Mutational Analysis of a Nanobody Designed Against a Bacterial Protein

The target was a bacterial 3-keto-disaccharide hydrolase domain-containing protein.

Target sequence: MSLFTRSAAVLMLATLAGCAGSGGGAPWTTLVDGNSGLDNFVRSGGEANWSSFDGALQANQGGKDPSYLVSKSSYKDFQMRVEFWSSDDANSGVFMRCQETARITDENCYEANIFDQRPDPTYATGAIVKVAAVAQPAPKAGGKWNTYEITAQGDRLVLVLNGQKTVDVRDSKLASGPFALQWGRGTIKFRKVQIRPL

Starting nanobody, numbered sequentially along its chain: DVQLVESGGGLVQPGGSLRLSCAASGFTIEDYGDGWFRQAPGKEREFIGSIQGDHGKIFYAVSEKGRFTISRDNSKNTLYLQMNSLRPEDTAVYYCAAWGFNPRENDDPYWGQGTLVTVSS

This is the structural model for those sequences.
Amino acid sequence: MSLFTRSAAVLMLATLAGCAGSGGGAPWTTLVDGNSGLDNFVRSGGEANWSSFDGALQANQGGKDPSYLVSKSSYKDFQMRVEFWSSDDANSGVFMRCQETARITDENCYEANIFDQRPDPTYATGAIVKVAAVAQPAPKAGGKWNTYEITAQGDRLVLVLNGQKTVDVRDSKLASGPFALQWGRGTIKFRKVQIRPL
Amino acid sequence: DVQLVESGGGLVQPGGSLRLSCAASGFTIEDYGDGWFRQAPGKEREFIGSIQGDHGKIFYAVSEKGRFTISRDNSKNTLYLQMNSLRPEDTAVYYCAAWGFNPRENDDPYWGQGTLVTVSS
């Protein structure tokens, strides 16, 4: 099979069913993998020190305006995996179905929040800001690697943080658009970002 | 000047009720997020509940199941916390807060100075 096939050596009869693609949907696209992937994004917003090193895309310094790495593609229905590390004081997030790229907000995107110390903890880590509250006390992400698994299918939005479902809601406000990775405060690192259309 | 002033704290017996007030000045309370927090001696500040400014929906911490009610009187620019079935573990300084003054996510809240509630027989 070619480079795009599922078998490095279908020559063995033990070939996997990966070629059929049934049930599992489209294959995953990896946009961040360790030190690679910064070129897959367009910078927007404030001036954070986004860089690739030590196994992640990361930022830990910037101005008062949040900074974003915006995907070059738009997505409608999708599943996403995001592996991130955050400092305790981090303000970050995964913004989805954004309606604008030059002016990213928690109103024109769905924001899966990474903000343990949010003053209003209603929409802290695990929430979709202004859309879906997180049960209190909210989970903490700081000081460790975490995984968000995100599903957006029609108006259904599901967040799973470290295996725990924190959001499962319906909201029809936003239907499609690029996603963005935020730096707002503290240290944020992204080592794996994968997405597939549904 | 944005200010929040709590009142209504005091000594109450277990099983009793108390109503706290948070008078706001320098802003219209209806237009912002508002909420109640408490801090017991030696503990971290704890979220009680909030009213969201953009849609008025009220959220409560799970631990406060049905004993506490948040309300707002917009004509008096005042937030309230009605506390029922009080227990000794509710003893704390109670704070109100308001947020949403900077819509970018680095928005720090304004806090009141707090009012002490003591639940003791």
């Amino acid at each position: 099979m070619s480079l795009f096939t599922r078998s490095a050596a279908v020559l063995m009869l033990a070939t996997l069913a990966g070629c059929a693609g049934s049930g599992g949907g489209a294959p995953w696209t990896t946009l961040v993998d360790g030190n690679s992937g910064l070129d897959n994004f367009v910078r927007s917003g404030g001036e954070a020190n986004w860089s690739s090193f030590d196994g992640a895309l990361q930022a830990n310094q910037g101005g008062k305006d949040p900074s974003y790495l915006v995907s070059k593609s738009s997505y409608k229905d999708f599943q996403m995996r995001v592996e991130f590390w955050s400092s305790d004081d981090a303000n970050s997030g995964v913004f989805m179905r954004c309606q604008e790229t030059a002016r990213i907000t928690d109103e024109n995107c769905y924001e899966a929040n990474i903000f343990d110390q949010r003053p209003d903890p209603t929409y802290a880590t695990g929430a979709i800001v202004k859309v879906a509250a997180v049960a209190q006390p909210a989970p903490k992400a700081g000081g460790k690697w975490n995984t968000y698994e995100i599903t957006a299918q029609g108006d259904r939005l599901v967040l799973v943080l470290n295996g725990q479902k924190t959001v499962d809601v319906r909201d029809s406000k936003l239907a499609s658009g690029p996603f963005a990775l935020q730096w707002g405060r503290g240290t944020i690192k992204f080592r794996k970002v994968q997405i597939r259309p549904l | 000047d944005v200010q929040l002033v709590e009142s209504g704290g005091g000594l109450v017996q277990p099983g009793g009720s108390l109503r706290l007030s948070c008078a706001a000045s320098g802003f219209t309370i209806e237009d912002y997020g508002d909420g109640w927090f408490r801090q017991a001696p030696g503990k971290e500040r704890e979220f009680i509940g909030s009213i969201q400014g953009d849609h008025g929906k009220i959220f409560y911490a799970v631990s406060e199941k049905g004993r506490f009610t948040i309300s707002r009187d917009n004509s008096k620019n005042t937030l309230y916390l009605q506390m029922n079935s009080l227990r000794p573990e509710d003893t704390a300084v109670y704070y109100c807060a308001a947020w949403g003054f900077n819509p970018r996510e680095n928005d720090d809240p304004y806090w009141g100075q707090g009012t002490l509630v003591t639940v003791s027989s």

All structures and outcomes here were predicted computationally, and none was measured in the laboratory.

1. The mutation R104→N replaced a CDR3 arginine that only grazed target D65 and P66. Set against the starting sequence, the variant was a stronger predicted binder, and it became the parent sequence for subsequent mutations. The asparagine merely brushed target P66, so the contacts did not explain the gain.

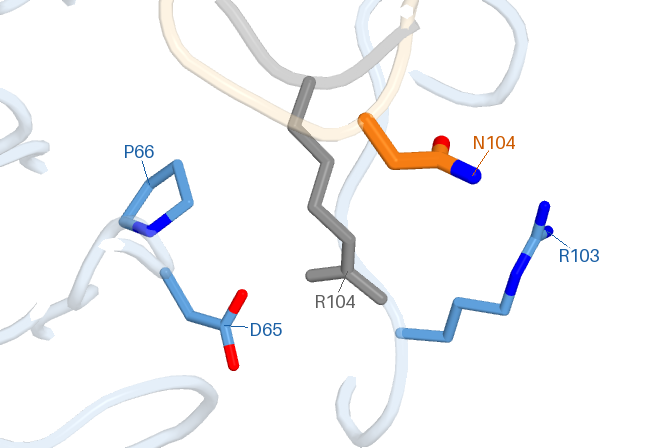
R104→N near target D65 and P66, with the old side chain in gray, the new one in orange and target residues in blue. Each close-up shows one of several predicted models, with close polar atoms joined by dashes; some don't hold up in repeat predictions, and the text doesn't count them.

2. In CDR2, Q52→R altered a glutamine that hydrogen-bonded to target D120. According to the prediction, it made the binder far worse at holding the target, and it was dropped. No reliable pose emerged. Although arginine can pair with aspartate, it may have been too long for this site.

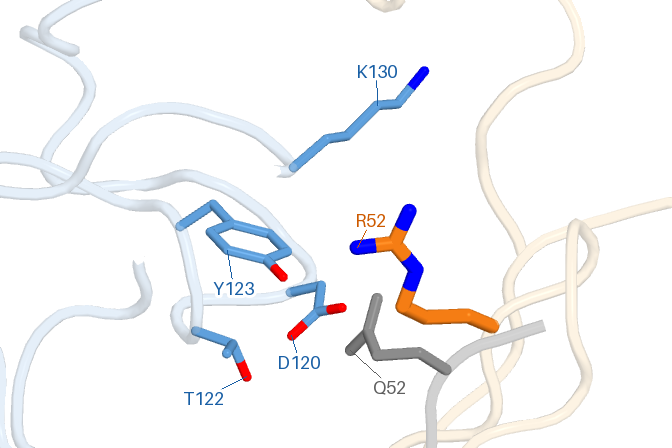
Q52→R with target D120, T122, Y123 and K130.

3. F59→W and N104→D were introduced together. In CDR2, F59 rested against target T122 and A133, while the binder's N104 skimmed target P66. Predicted affinity fell sharply, and the parent sequence was retained. The complex could not be modelled with confidence, and neither mutation could be blamed individually.

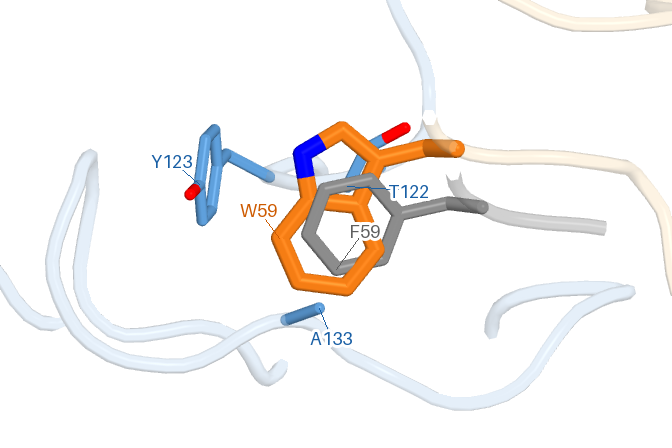
F59→W with target T122, Y123 and A133.

4. N102→D changed a CDR3 residue that had no persistent contact with the target. The mutant was expected to bind far more avidly than the parent sequence, which it replaced. The aspartate made no steady contact either, but the binder's N104 now lay against target P66 and formed hydrogen bonds to the target K64 backbone and, through its own backbone, to target N91. The new charge may have settled the loop or complemented target K64 at a distance.

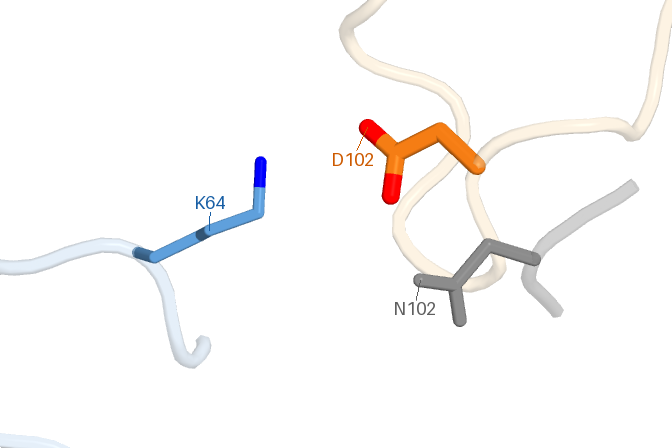
N102→D with target K64.

5. D102→I exchanged that non-contacting aspartate for a branched hydrophobic residue. For predicted binding, the mutation was highly detrimental, and aspartate stayed. Isoleucine also stood clear of the target, and the bond from the binder's N104 backbone to target N91 disappeared. Since aspartate outperformed both asparagine and isoleucine, its charge probably supported the interface indirectly.

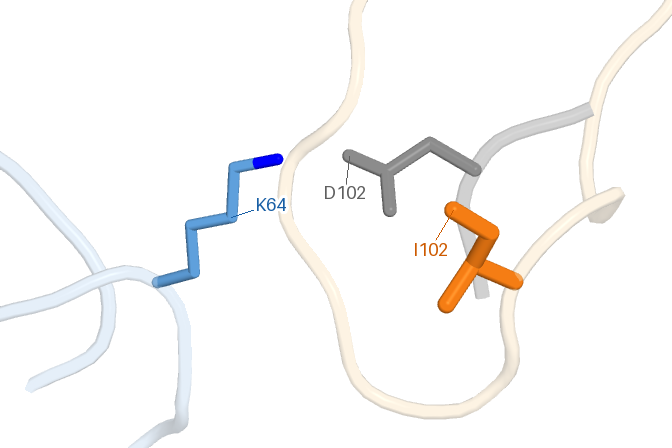
D102→I with target K64.

6. N106→H replaced a CDR3 asparagine that hydrogen-bonded to target N91 and the target G184 backbone, and met target R185 through packing and a backbone hydrogen bond. Modelled binding was greatly reduced, and the variant was set aside. Histidine kept the bonds to target G184 and R185 and reached target K64, while the binder's N104 gained a bond to target D65. However, neither binder position still bonded to target N91, a loss the new contacts apparently could not offset.

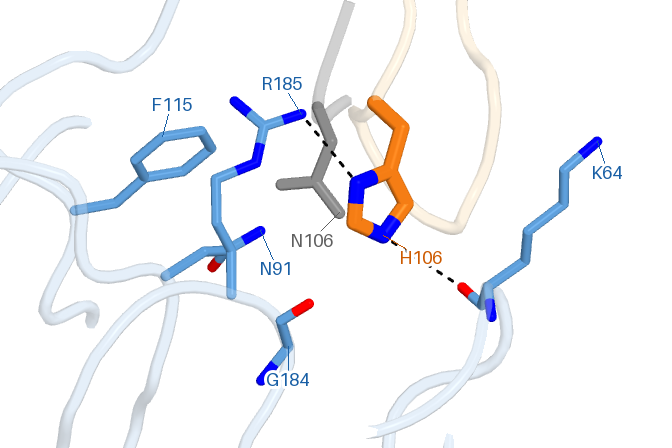
N106→H with target K64, N91, F115, G184 and R185.

7. F59→T was combined with W99→F in CDR3. The original phenylalanine lay against target T122, Y123 and A133, and the tryptophan covered target P119 and D120, hydrogen-bonding to the latter. This variant was a much weaker predicted binder than the parent sequence and was discarded. Threonine reached only target T122, and the new phenylalanine preserved the packing but lacked the indole NH to bond with target D120. Either loss may have mattered, despite a new bond from the binder's S50 to target D120.

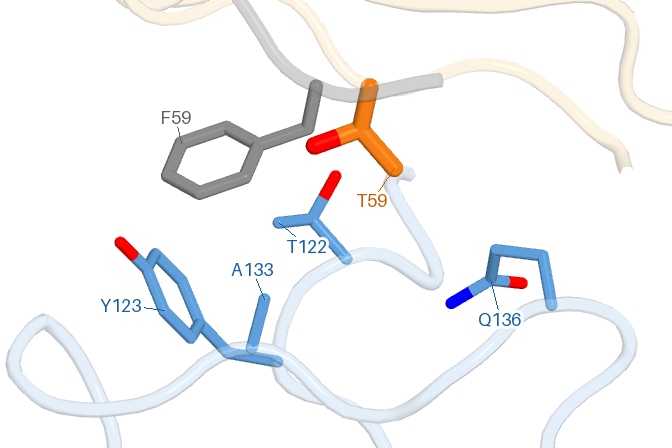
F59→T with target T122, Y123, A133 and Q136.

8. N104→T altered the asparagine that engaged target K64, P66 and N91. In the prediction, the binder was about as good at holding the target as before, and asparagine was kept. Threonine leaned on target K64 without hydrogen-bonding to it and preserved the backbone bond to target N91. Backbone placement may thus have mattered more here than the amide side chain.

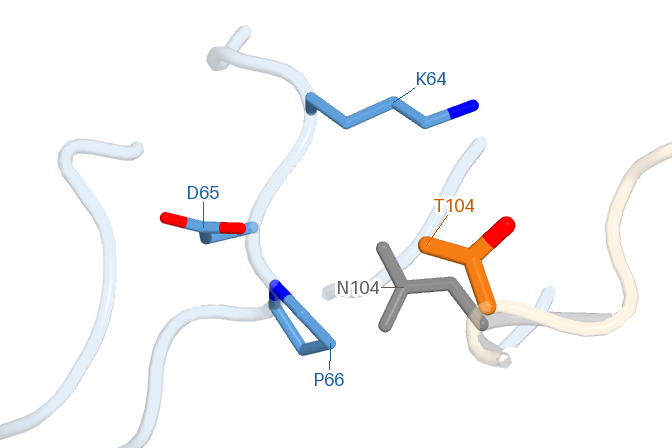
N104→T with target K64, D65 and P66.

9. E105→P and N106→G changed adjacent CDR3 residues. The glutamate formed a salt bridge with target R118 while lying near the like-charged target D106, and the asparagine bonded to target N91, G184 and R185. With the pair introduced, computed affinity fell steeply, and neither was carried forward. Proline nestled against target P66, N91 and G184, but glycine only grazed target N91 and F115, and the binder's N104 lost its backbone bond to target N91. Lost polar contacts or altered loop flexibility could have been responsible.

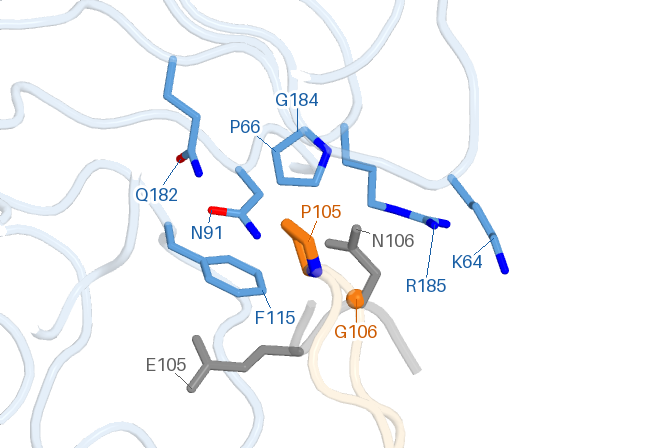
E105→P and N106→G with target K64, P66, N91, F115, G184 and R185.

10. D34→M in CDR1 accompanied H55→S in CDR2. The aspartate had no lasting target contact, and the histidine lightly touched target Y123. The mutant was expected to bind more avidly and became the parent sequence. Neither new residue engaged the target steadily, so the contacts revealed neither the cause nor which mutation contributed.

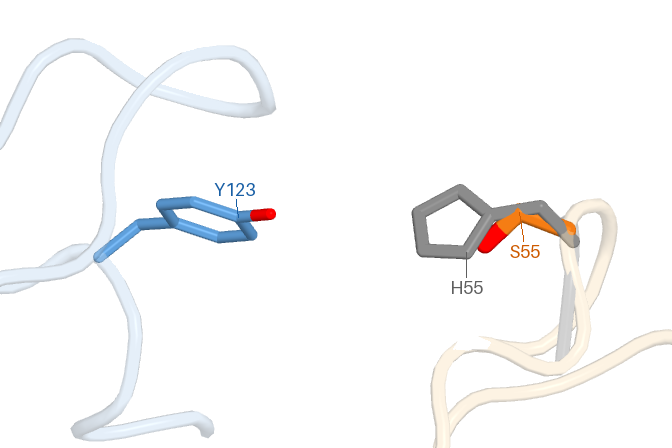
H55→S with target Y123.

11. S50→G removed a CDR2 hydroxyl that hydrogen-bonded to target T122. As far as predicted binding went, this was strongly detrimental, and serine was retained. Glycine made no stable contact, and the binder's Q52 and W99 lost their bonds to target D120, while its F47 and Q52 picked up contacts with target T122. The serine probably kept its neighbours aligned with this target loop.

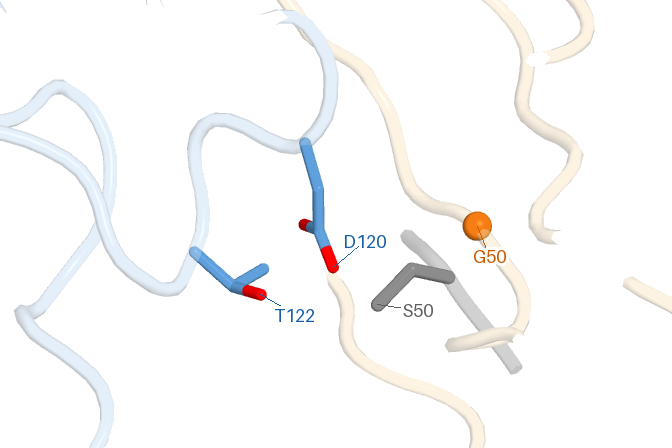
S50→G with target D120 and T122.

12. N106→Y put a large aromatic residue in place of the asparagine linking target N91, G184 and R185. Predicted binding was reduced, and the parent sequence stood. Tyrosine kept only the backbone bond to target R185, and the binder's N104 lost its bonds to target K64 and N91. As with histidine, the ring seemed to disturb the loop, although the contacts did not explain why tyrosine cost less.

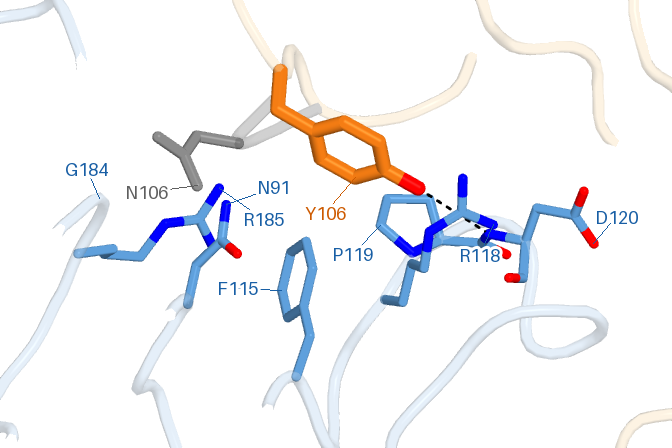
N106→Y with target N91, F115, R118, G184 and R185.

13. W99→H and N104→Y replaced the tryptophan on target P119 and D120 and the asparagine beside target K64, P66 and N91. Relative to the parent sequence, the variant was a far weaker predicted binder and was not kept. No dependable binding arrangement was obtained. A smaller ring at binder position 99, added bulk at 104, or both may have impaired the fit.

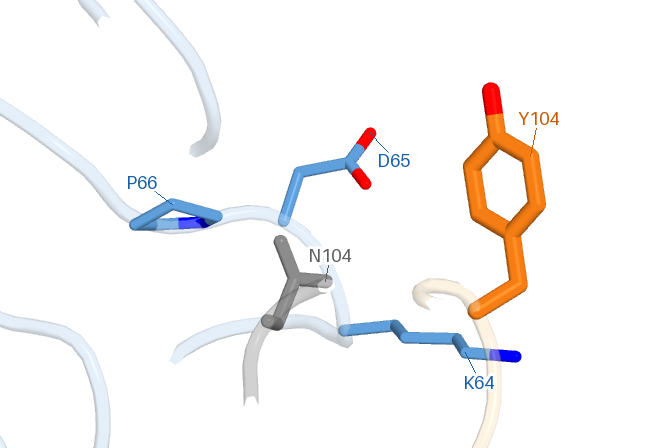
N104→Y, overlaid on the pose of the parent sequence, with target K64, D65 and P66.

14. N104→Q lengthened the residue contacting target K64, P66 and N91, while N106→D placed a charge on the one contacting target N91, G184 and R185. According to the prediction, the pair made the binder worse at holding the target, and it was dropped. Glutamine still engaged target K64 and P66 but lost the backbone bond to target N91. Aspartate bonded to target N91 and touched target F115 but gave up target G184 and R185, perhaps partly because it lacks asparagine's hydrogen-donating amide. The individual effects could not be separated.

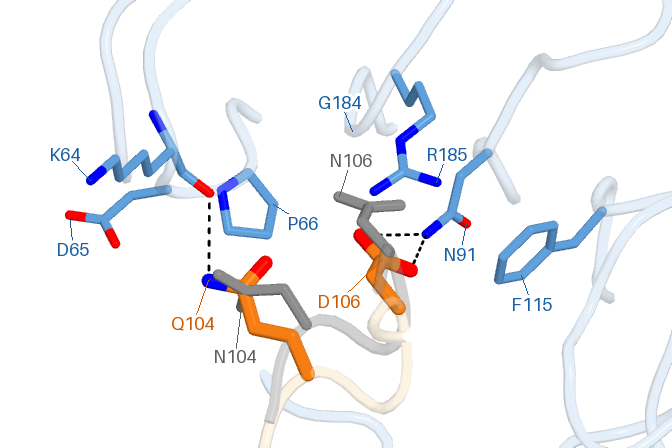
N104→Q and N106→D with target K64, P66, N91, F115, G184 and R185.

15. F59→D substituted a small acid for the ring spanning target T122, Y123 and A133. Modelled affinity fell substantially, and phenylalanine stayed. Aspartate touched only target T122, and the binder's S50 gained a bond to target D120 as its W99 lost one. Like threonine earlier, aspartate seemed too small and polar to cover this patch.

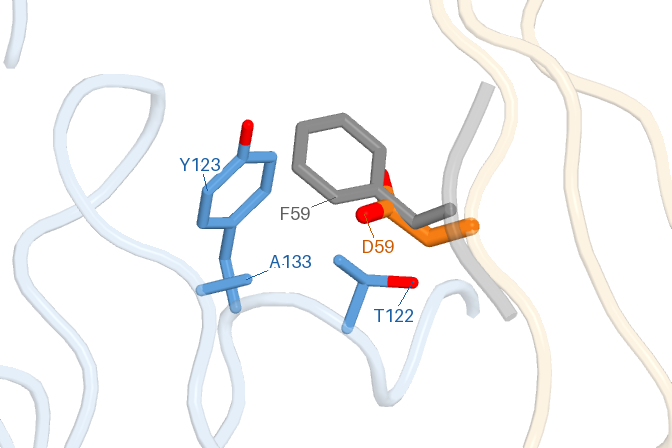
F59→D with target T122, Y123 and A133.

16. S50→Y enlarged the residue bonded to target T122, and E105→D shortened the one paired with target R118. The mutant was expected to bind far less avidly than the parent sequence and was discarded. Its pose was too uncertain to assign contacts. Crowding by tyrosine and a weakened salt bridge were both plausible causes.

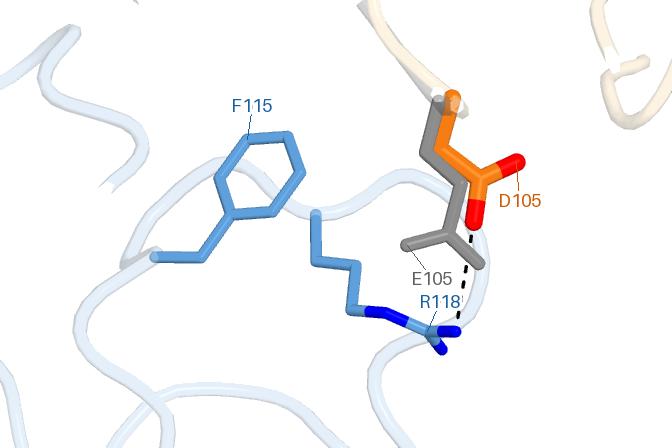
E105→D with target F115 and R118.

The best design overall was variant 10, which carried D34→M, H55→S, N102→D and R104→N. Its interface was modelled with confidence, and it was predicted to bind far better than the starting nanobody.

Final sequence: DVQLVESGGGLVQPGGSLRLSCAASGFTIEDYGMGWFRQAPGKEREFIGSIQGDSGKIFYAVSEKGRFTISRDNSKNTLYLQMNSLRPEDTAVYYCAAWGFDPNENDDPYWGQGTLVTVSS

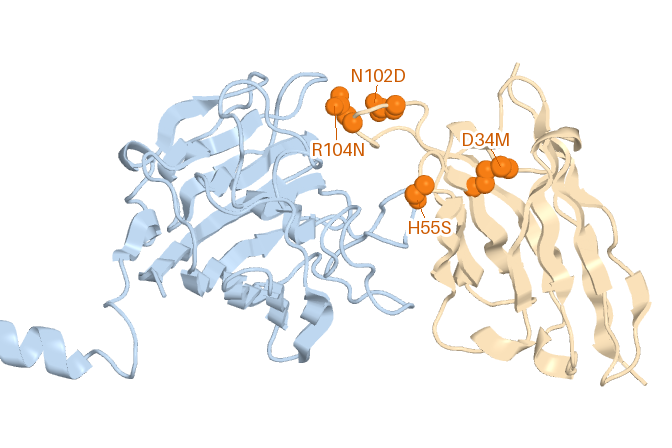
The final complex, with the target in pale blue, the binder in pale orange and side chains that differ from the start as orange spheres.

Against the target loop from P119 to Y123, the predictions favored aromatic packing combined with neutral hydrogen-bonding groups. The binder supplied S50 for target T122, Q52 for target D120, and F59 across target T122, Y123 and A133. Its W99 also engaged target D120 but was never mutated alone, and packing by its F37, F47 and P109 went untested.

In CDR3, the predictions favored aspartate at 102, a compact polar residue such as asparagine or threonine at 104, and asparagine at 106, a combination that maintained bonds to target N91, G184 and R185. Support for the binder's E105, opposite target R118, and for its M34 and S55 came only from paired mutations. The changes to avoid in the binder were removing the hydroxyl at 50, placing arginine at 52 or a small acid at 59, losing the charge at 102, and introducing a ring at 106.